A single exposed tryptophan, set in a loop near the end of the chain, is the most distinctive feature of this site on the target, a DUF2007 domain-containing protein from Gammaproteobacteria. Every structure and every outcome described here is computed; none has been measured.

Target sequence: MKLVYTHESKILVDSVRLLLEENGISTTLRNEFSSSAVGELSPIDTWPEVWVDEHSYLRATKVIDAMNSQIEERAWRCSGCGEENEATFEICWNCLKERVE

Starting binder sequence: GPSSEVYEVKFRDYELIVGIEGDRYYLIAFSKGRMRVVLLSKEEAEEMIKLINKIQELEDEKEILKYMAKGFYLFRKIKKKNQ

Computed backbone of the complex, before any changes:
Amino acid sequence: MKLVYTHESKILVDSVRLLLEENGISTTLRNEFSSSAVGELSPIDTWPEVWVDEHSYLRATKVIDAMNSQIEERAWRCSGCGEENEATFEICWNCLKERVE
Amino acid sequence: GPSSEVYEVKFRDYELIVGIEGDRYYLIAFSKGRMRVVLLSKEEAEEMIKLINKIQELEDEKEILKYMAKGFYLFRKIKKKNQ
Repeated sequence: MKLVYTHESKILVDSVRLLLEENGISTTLRNEFSSSAVGELSPIDTWPEVWVDEHSYLRATKVIDAMNSQIEERAWRCSGCGEENEATFEICWNCLKERVE
Repeated sequence: GPSSEVYEVKFRDYELIVGIEGDRYYLIAFSKGRMRVVLLSKEEAEEMIKLINKIQELEDEKEILKYMAKGFYLFRKIKKKNQ
């Protein structure tokens, strides 16, 4: 198994695990209980970690790298109200008019 | 560690999550097999939590899509502001 992601935030680490699982990549968490409200812990040595099998490593790394990418999907402008909308939606968030070309 | 809270809503392939850990506020957006993350101010987190709670109360699919789309629009606006 190989380490593919670690962060001080358990929320982010849990979310990356979900991302990988949604992409068909099985994961193992390590150090998931290292963030205690009691006692002091080494910052890096106590961070939760996401691990994958070696055969999944390159694919997992690409999925995680896309998370950090600045490649943005093209936004679109509503023809009805002029508001900018995320590419993933086919209706305007402001006026509900359907996307046109 | 610090206290943590999570507010989340999922509809179809869309998911919005506000995570609170100590003094840090995360907004996480899932769509089309991708995950994106931005840090929020406290005020932005409060606004996003209200939006998530609103979506959870809705039953009409068009209304749900409207507020989900607003959540992703706000994500993009905050990300651009933070750059």

The tryptophan is W93 of the target. Near it lie F89, I91 and L96, which add further greasy surface. Beside them, a cluster of acidic residues (E72, E73, E84 and E86) gives the site a strong negative charge. On the other side, a target helix offers a nonpolar strip: I11, L12, V16 and L19, with S15 among them.

The starting binder is an 83-residue minibinder that meets this surface with a β-sheet and a long helix. In the model, its sheet residues V6, I28, F30, M35 and V37 cover the target's helix, while E21 hydrogen-bonds to S9 and to the backbone of K10. Its second helix lays L65, M68, A69, F72 and Y73 along the aromatic patch, and R76 and K80 reach the acidic cluster. This design is the first incumbent.

With Y14K on strand 2 and L27F on strand 3, the first candidate is predicted to bind the target more tightly, and it becomes the incumbent. Y14 packs on F89 and hydrogen-bonds to the backbone of T88. K14 keeps both contacts and also packs on T88. Residue 27 has no steady target contact before or after. Lysine's long chain may suit this spot, but the two mutations are not separated.

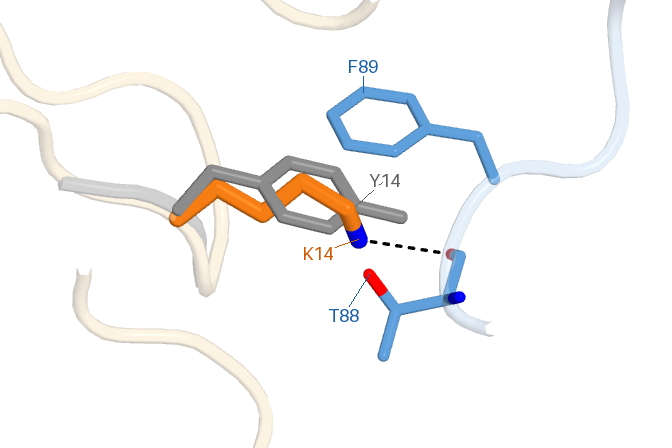
Close-up of Y14K, with the old side chain gray, the new one orange, and target residues T88 and F89 blue. These views use one predicted model apiece and draw its polar contacts as dashes; the text goes by what most predictions agree on, which may be fewer bonds.

Predicted affinity following G19V on strand 2 and R36F on strand 4 turns out lower, so the incumbent stays. V19 packs on I11, which G19 barely reaches. R36 forms a salt bridge with E86, whereas F36 only packs on E86 and I71. Elsewhere, E21 loses its contacts with I11 and the K10 backbone. An uncharged ring cannot replace a salt bridge, a likely part of the loss, though G19V may contribute.

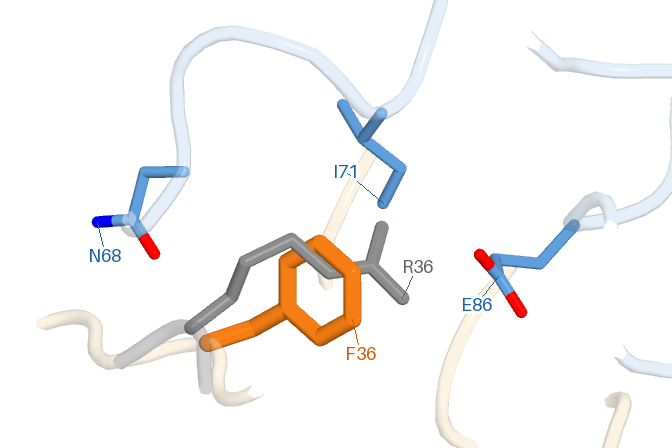
Close-up of R36F, with target residues N68, I71 and E86.

For E21Y on strand 2 with I28T on strand 3, the predicted binding verdict is much worsened, and the incumbent is kept. E21 hydrogen-bonds to S9 and the K10 backbone and packs on S9 and I11; I28 lightly touches I11, L12 and S15. The model places neither new side chain with confidence, so their contacts cannot be read. Both mutations remove something that suited the site, a charge in one case and greasy bulk in the other, and the blame cannot be divided.

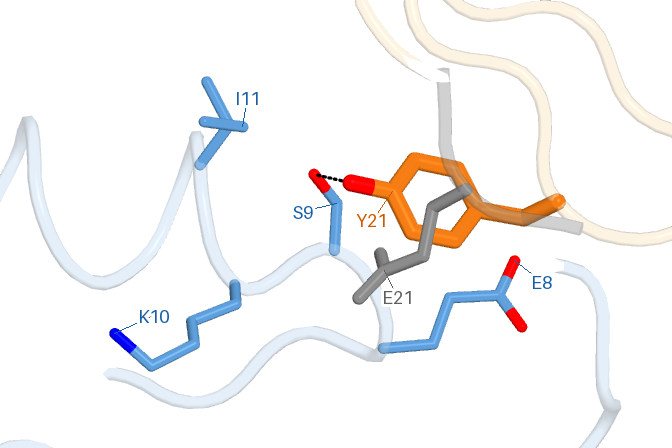
Close-up of E21Y, with target residues E8, S9, K10 and I11.

After R76E, on helix 2, the binder is expected to show a loss in affinity relative to the incumbent, which remains in place. R76 packs on A75 and forms a salt bridge with E84. E76 instead sits close to E86, a like charge. K14 gains a salt bridge with E90, but K62 no longer packs on L96. Repulsion between the two glutamates is the probable reason for the loss.

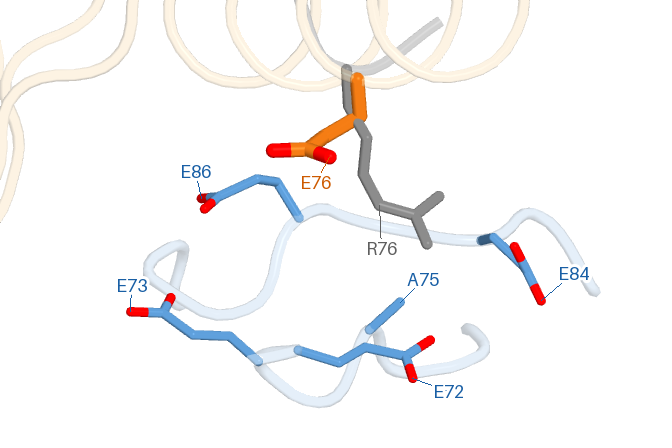
Close-up of R76E, with target residues E72, E73, A75, E84 and E86.

Once E21M is introduced on strand 2, the binder becomes a far weaker one by prediction, and the incumbent holds. M21 still packs on S9, but the hydrogen bonds to S9 and the K10 backbone are gone, as is the packing on I11. Methionine is neutral and nonpolar, so it probably cannot make up for the polar contacts that glutamate provides.

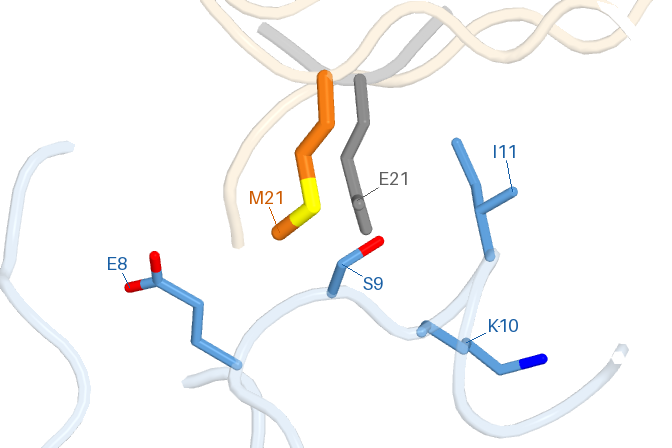
Close-up of E21M, with target residues E8, S9, K10 and I11.

With S31V on strand 3 and F72N on helix 2, the binder is predicted to bind the target far less tightly, leaving the incumbent unchanged. S31 hydrogen-bonds to T88; V31 can only pack, on T88 and F89. N72 still touches E86 and F89, as F72 does, but without an aromatic ring. K14 also loses its bond to the T88 backbone, while R76 gains a salt bridge with E86. Less polar bonding at T88 and less ring surface at F89 may both matter; the pair does not say which dominates.

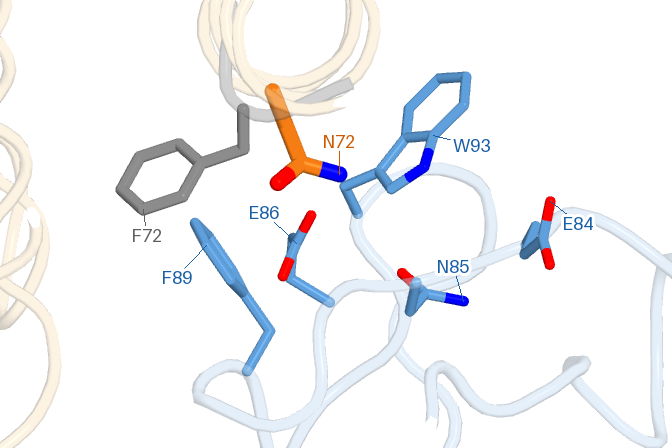
Close-up of F72N, with the old binder laid onto the new pose and target residues E84, N85, E86, F89 and W93.

Predicted affinity following K32R, in a loop, and M68Y, on helix 2, turns out lower, and the incumbent stays. K32 packs on T88, while R32 shifts to E90. Y68 packs on F89 just as M68 does. Around them, K14 exchanges its T88 backbone bond for a salt bridge with E90, S31 bonds to the T88 backbone, and K62 loses L96. Gains and losses are mixed, and the contacts do not explain the result.

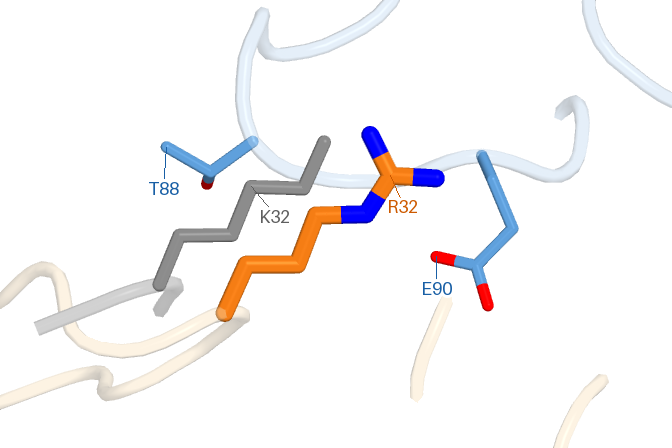
Close-up of K32R, with target residues T88 and E90.

For E21Q on strand 2, the predicted binding verdict is worsened, and the incumbent is retained. This is the gentlest change of shape at this position so far. Q21 keeps the hydrogen bonds to S9 and the K10 backbone and still packs on S9, losing only its packing on I11. What it lacks is the negative charge, so the charge itself probably helps here.

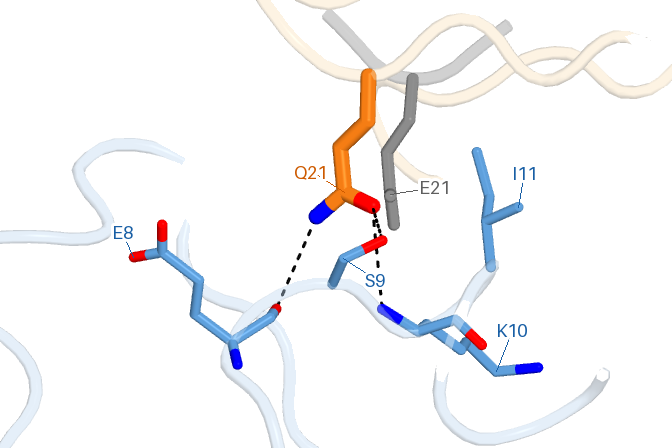
Close-up of E21Q, with target residues E8, S9, K10 and I11.

After L65E and K80R, both on helix 2, the binder is expected to show a gain in affinity over the incumbent, and it takes that place. E65 packs on I91 as L65 does. K80 barely touches E84, whereas R80 forms salt bridges with both E72 and E84. R76 also gains a salt bridge with E86 and a hydrogen bond to the E73 backbone. Stronger pairing of opposite charges is a plausible reason, though L65E may also contribute.

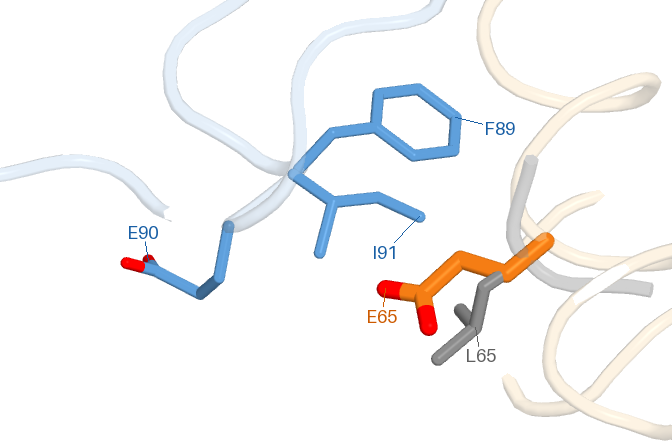
Close-up of L65E, with target residues F89, E90 and I91.

Once Y26F on strand 3 and V37A on strand 4 are introduced, the binder becomes a much weaker one by prediction, and the incumbent stands. F26 keeps the packing of Y26 on S9 and L12 and adds I11. V37 packs on L12, but A37 has no steady target contact. The smaller alanine plausibly leaves L12 less well covered, although Y26F also removes a hydroxyl and cannot be cleared.

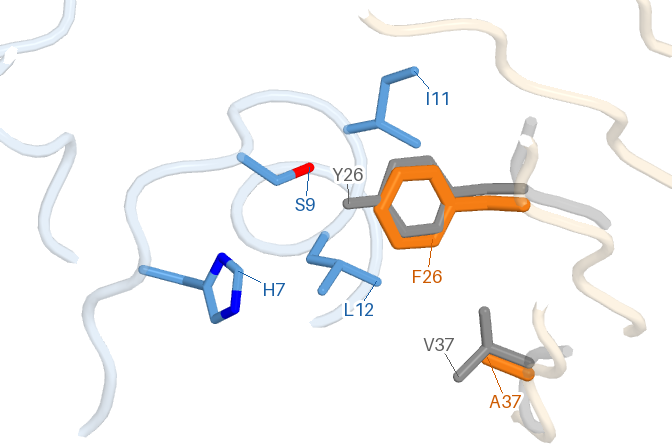
Close-up of Y26F and V37A, with target residues H7, S9, I11 and L12.

With G1M at the start of the chain and V37A on strand 4, the binder is predicted to bind the target far less tightly, and the incumbent remains. G1 forms backbone hydrogen bonds with the target's S35 and S36; M1 merely brushes the target's G39. A37 only grazes L12. The lost backbone bonds and the smaller side chain could each cost affinity, and the pair does not separate them.

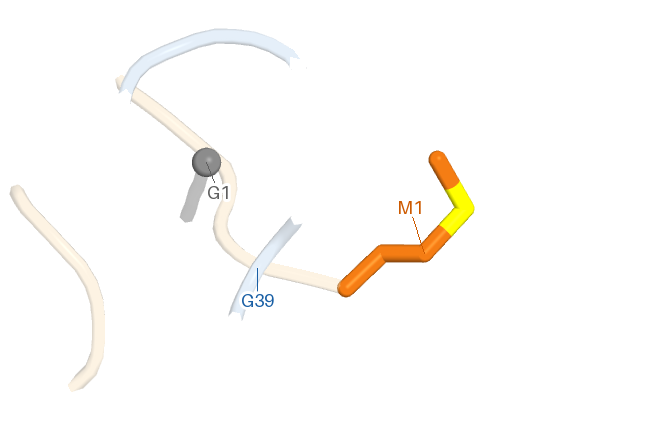
Close-up of G1M, with the old binder laid onto the new pose and target residue G39.

Predicted affinity following R36K on strand 4 turns out lower, so the incumbent holds. In the current design, R36 packs on E73 and forms salt bridges with E73 and E86. K36 instead hydrogen-bonds to the backbone of S69 and gives up both glutamates. The positive charge is still present, so the likely loss is its direct pairing with the acidic cluster.

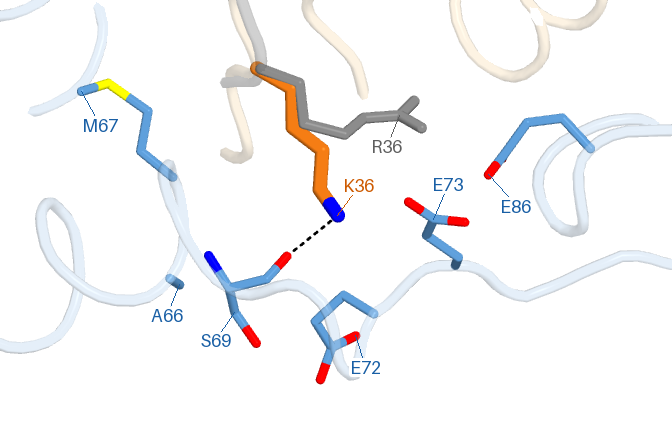
Close-up of R36K, with target residues A66, M67, S69, E72, E73 and E86.

For E15R on strand 2, the predicted binding verdict is improved, and this candidate becomes the incumbent. E15 has no steady target contact. R15 packs on L18 and forms a salt bridge with E22. The mutation stands alone, so the predicted gain belongs to it, and the new pairing of opposite charges is the probable reason.

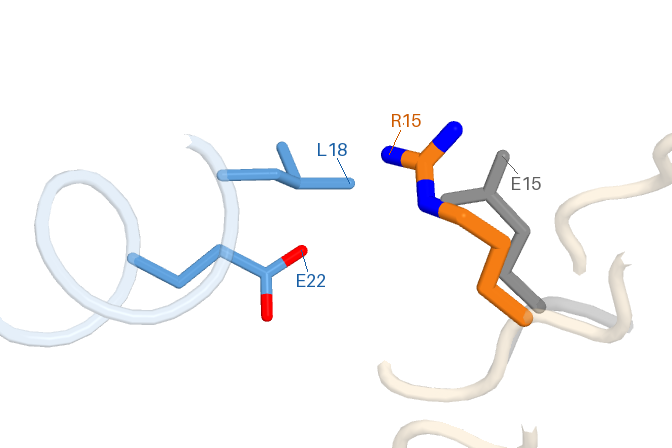
Close-up of E15R, with target residues L18 and E22.

After R80G, on helix 2, the binder is expected to show a loss in affinity relative to the incumbent, which is kept. R80 forms salt bridges with E72 and E84, while G80 has no side chain with which to reach either. Nearby, R34 loses its salt bridge with E73, and R36 its packing there. Losing a positive charge beside so many acids is the likely cause.

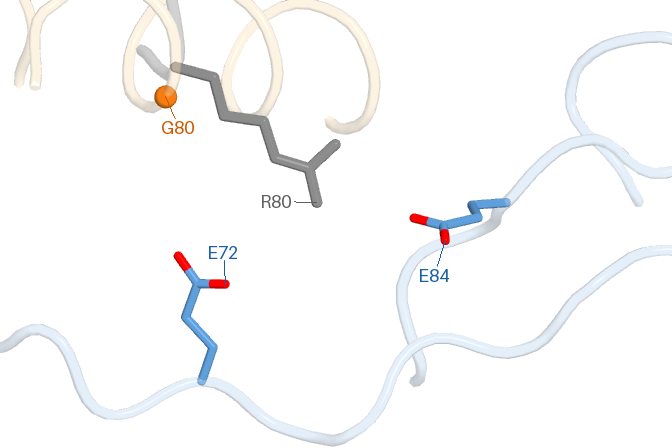
Close-up of R80G, with target residues E72 and E84.

Once F30M is introduced on strand 3, the binder becomes neither clearly tighter nor clearly weaker by prediction, and the incumbent stays. F30 packs on S15, L18 and L19. M30 keeps the two leucines but drops S15, and V6 loses its contact with I11. Methionine is also large and nonpolar, which may be enough for this greasy spot.

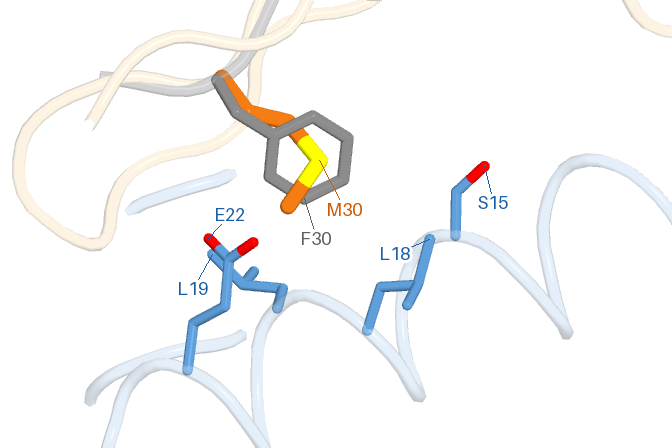
Close-up of F30M, with target residues S15, L18, L19 and E22.

With K14R on strand 2 and E65L on helix 2, the binder is predicted to bind the target less tightly, and the incumbent remains. K14 hydrogen-bonds to T88, both backbone and side chain. R14 keeps only the backbone bond, adding a salt bridge with E90. L65 packs on F89 as well as I91. Meanwhile, R34 and R80 lose salt bridges with E73 and E72. That weaker charge pairing may explain the loss, but neither mutation can be singled out.

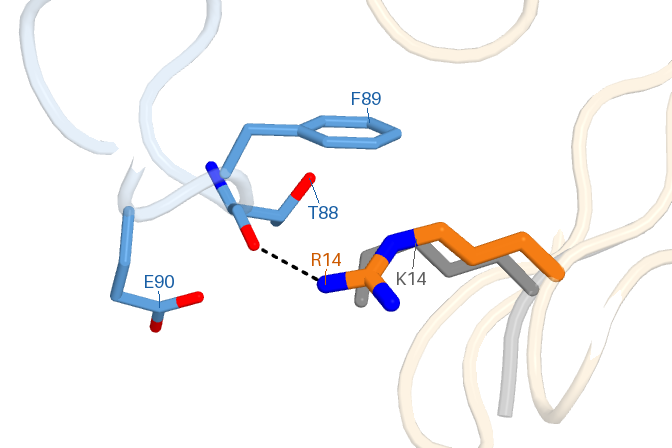
Close-up of K14R, with target residues T88, F89 and E90.

Predicted affinity following E21W on strand 2 and K79L on helix 2 turns out lower, and the incumbent is retained. W21 packs on E8, S9 and I11 but loses both hydrogen bonds of E21. K79 barely touches S69, and L79 has no steady contact. Packing from a large neutral ring probably does not repay the lost charge and bonding, though K79L also removes a positive charge.

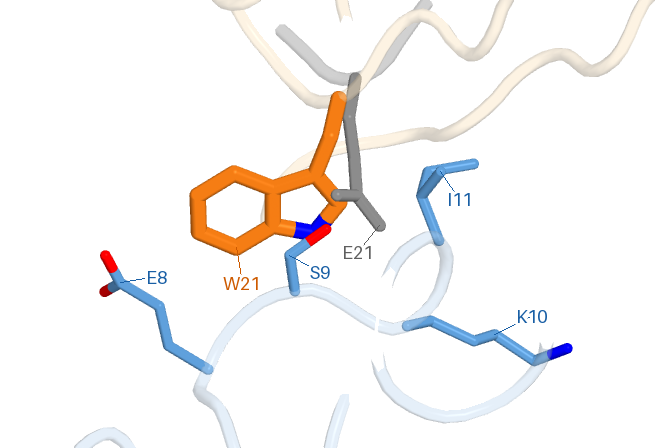
Close-up of E21W, with target residues E8, S9, K10 and I11.

For K14H on strand 2 with F30I on strand 3, the predicted binding verdict is steady, so the incumbent is not replaced. H14 keeps the bond to the T88 side chain and the packing on T88 and F89 but loses the backbone bond. I30 only lightly touches S15, L19 and E22. I28 gains packing on L12, and R36 a salt bridge with E73, while S31 loses its bond to T88. These gains and losses may offset one another.

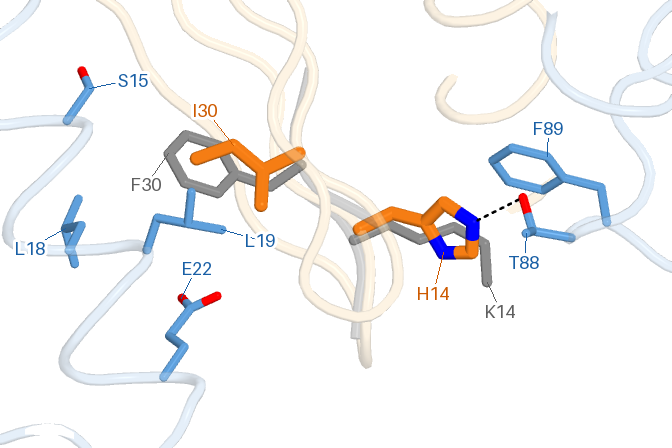
Close-up of K14H and F30I, with target residues S15, L18, L19, E22, T88 and F89.

The best design overall is therefore the one that gained E15R. It carries Y14K, E15R, L27F, L65E and K80R, and is predicted to bind far more tightly than the starting binder.

Final binder sequence: GPSSEVYEVKFRDKRLIVGIEGDRYYFIAFSKGRMRVVLLSKEEAEEMIKLINKIQELEDEKEIEKYMAKGFYLFRKIKRKNQ

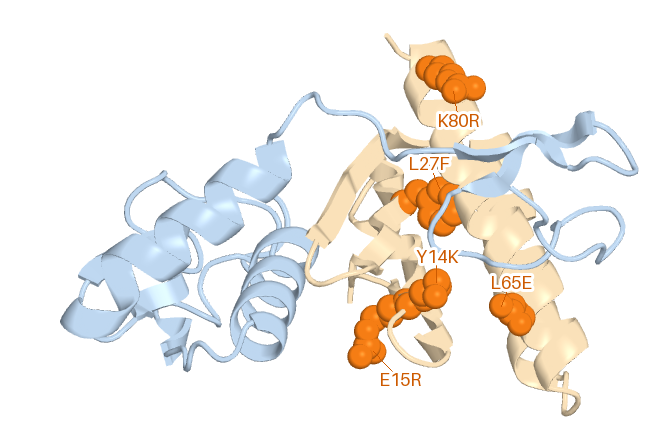
The whole final complex, with the target pale blue, the binder pale orange, and the side chains that differ from the start shown as orange spheres.

Taken together, the predictions favor a binder that matches charge on the target's acidic face and keeps greasy contact elsewhere. Arginine is favored at binder positions 36, 76 and 80, facing E72, E73, E84 and E86. Glutamate at 76, glycine at 80 and lysine at 36 are each predicted to weaken binding, so negative or missing side chains are best avoided there, and a positive charge that misses the glutamates is not enough. Arginine at 15 extends the same principle to E22.

Position 21 calls for the opposite charge. Glutamate is favored beside S9 and K10, and all four neutral replacements are predicted to be worse, even glutamine, which keeps the hydrogen bonds.

On the nonpolar strip, position 30 accepts methionine at no clear cost, and perhaps isoleucine. Valine at 37 looks worth keeping over L12, since both candidates with alanine there fall far behind, though each carries a second mutation. Near T88 and F89, lysine at 14 and phenylalanine at 72 are reasonable choices, but the evidence comes only from paired mutations. The same doubt applies to glutamate at 65. Around W93, the modelled contacts of A69, K70 and Y73 are untested by any mutation, so their importance remains open.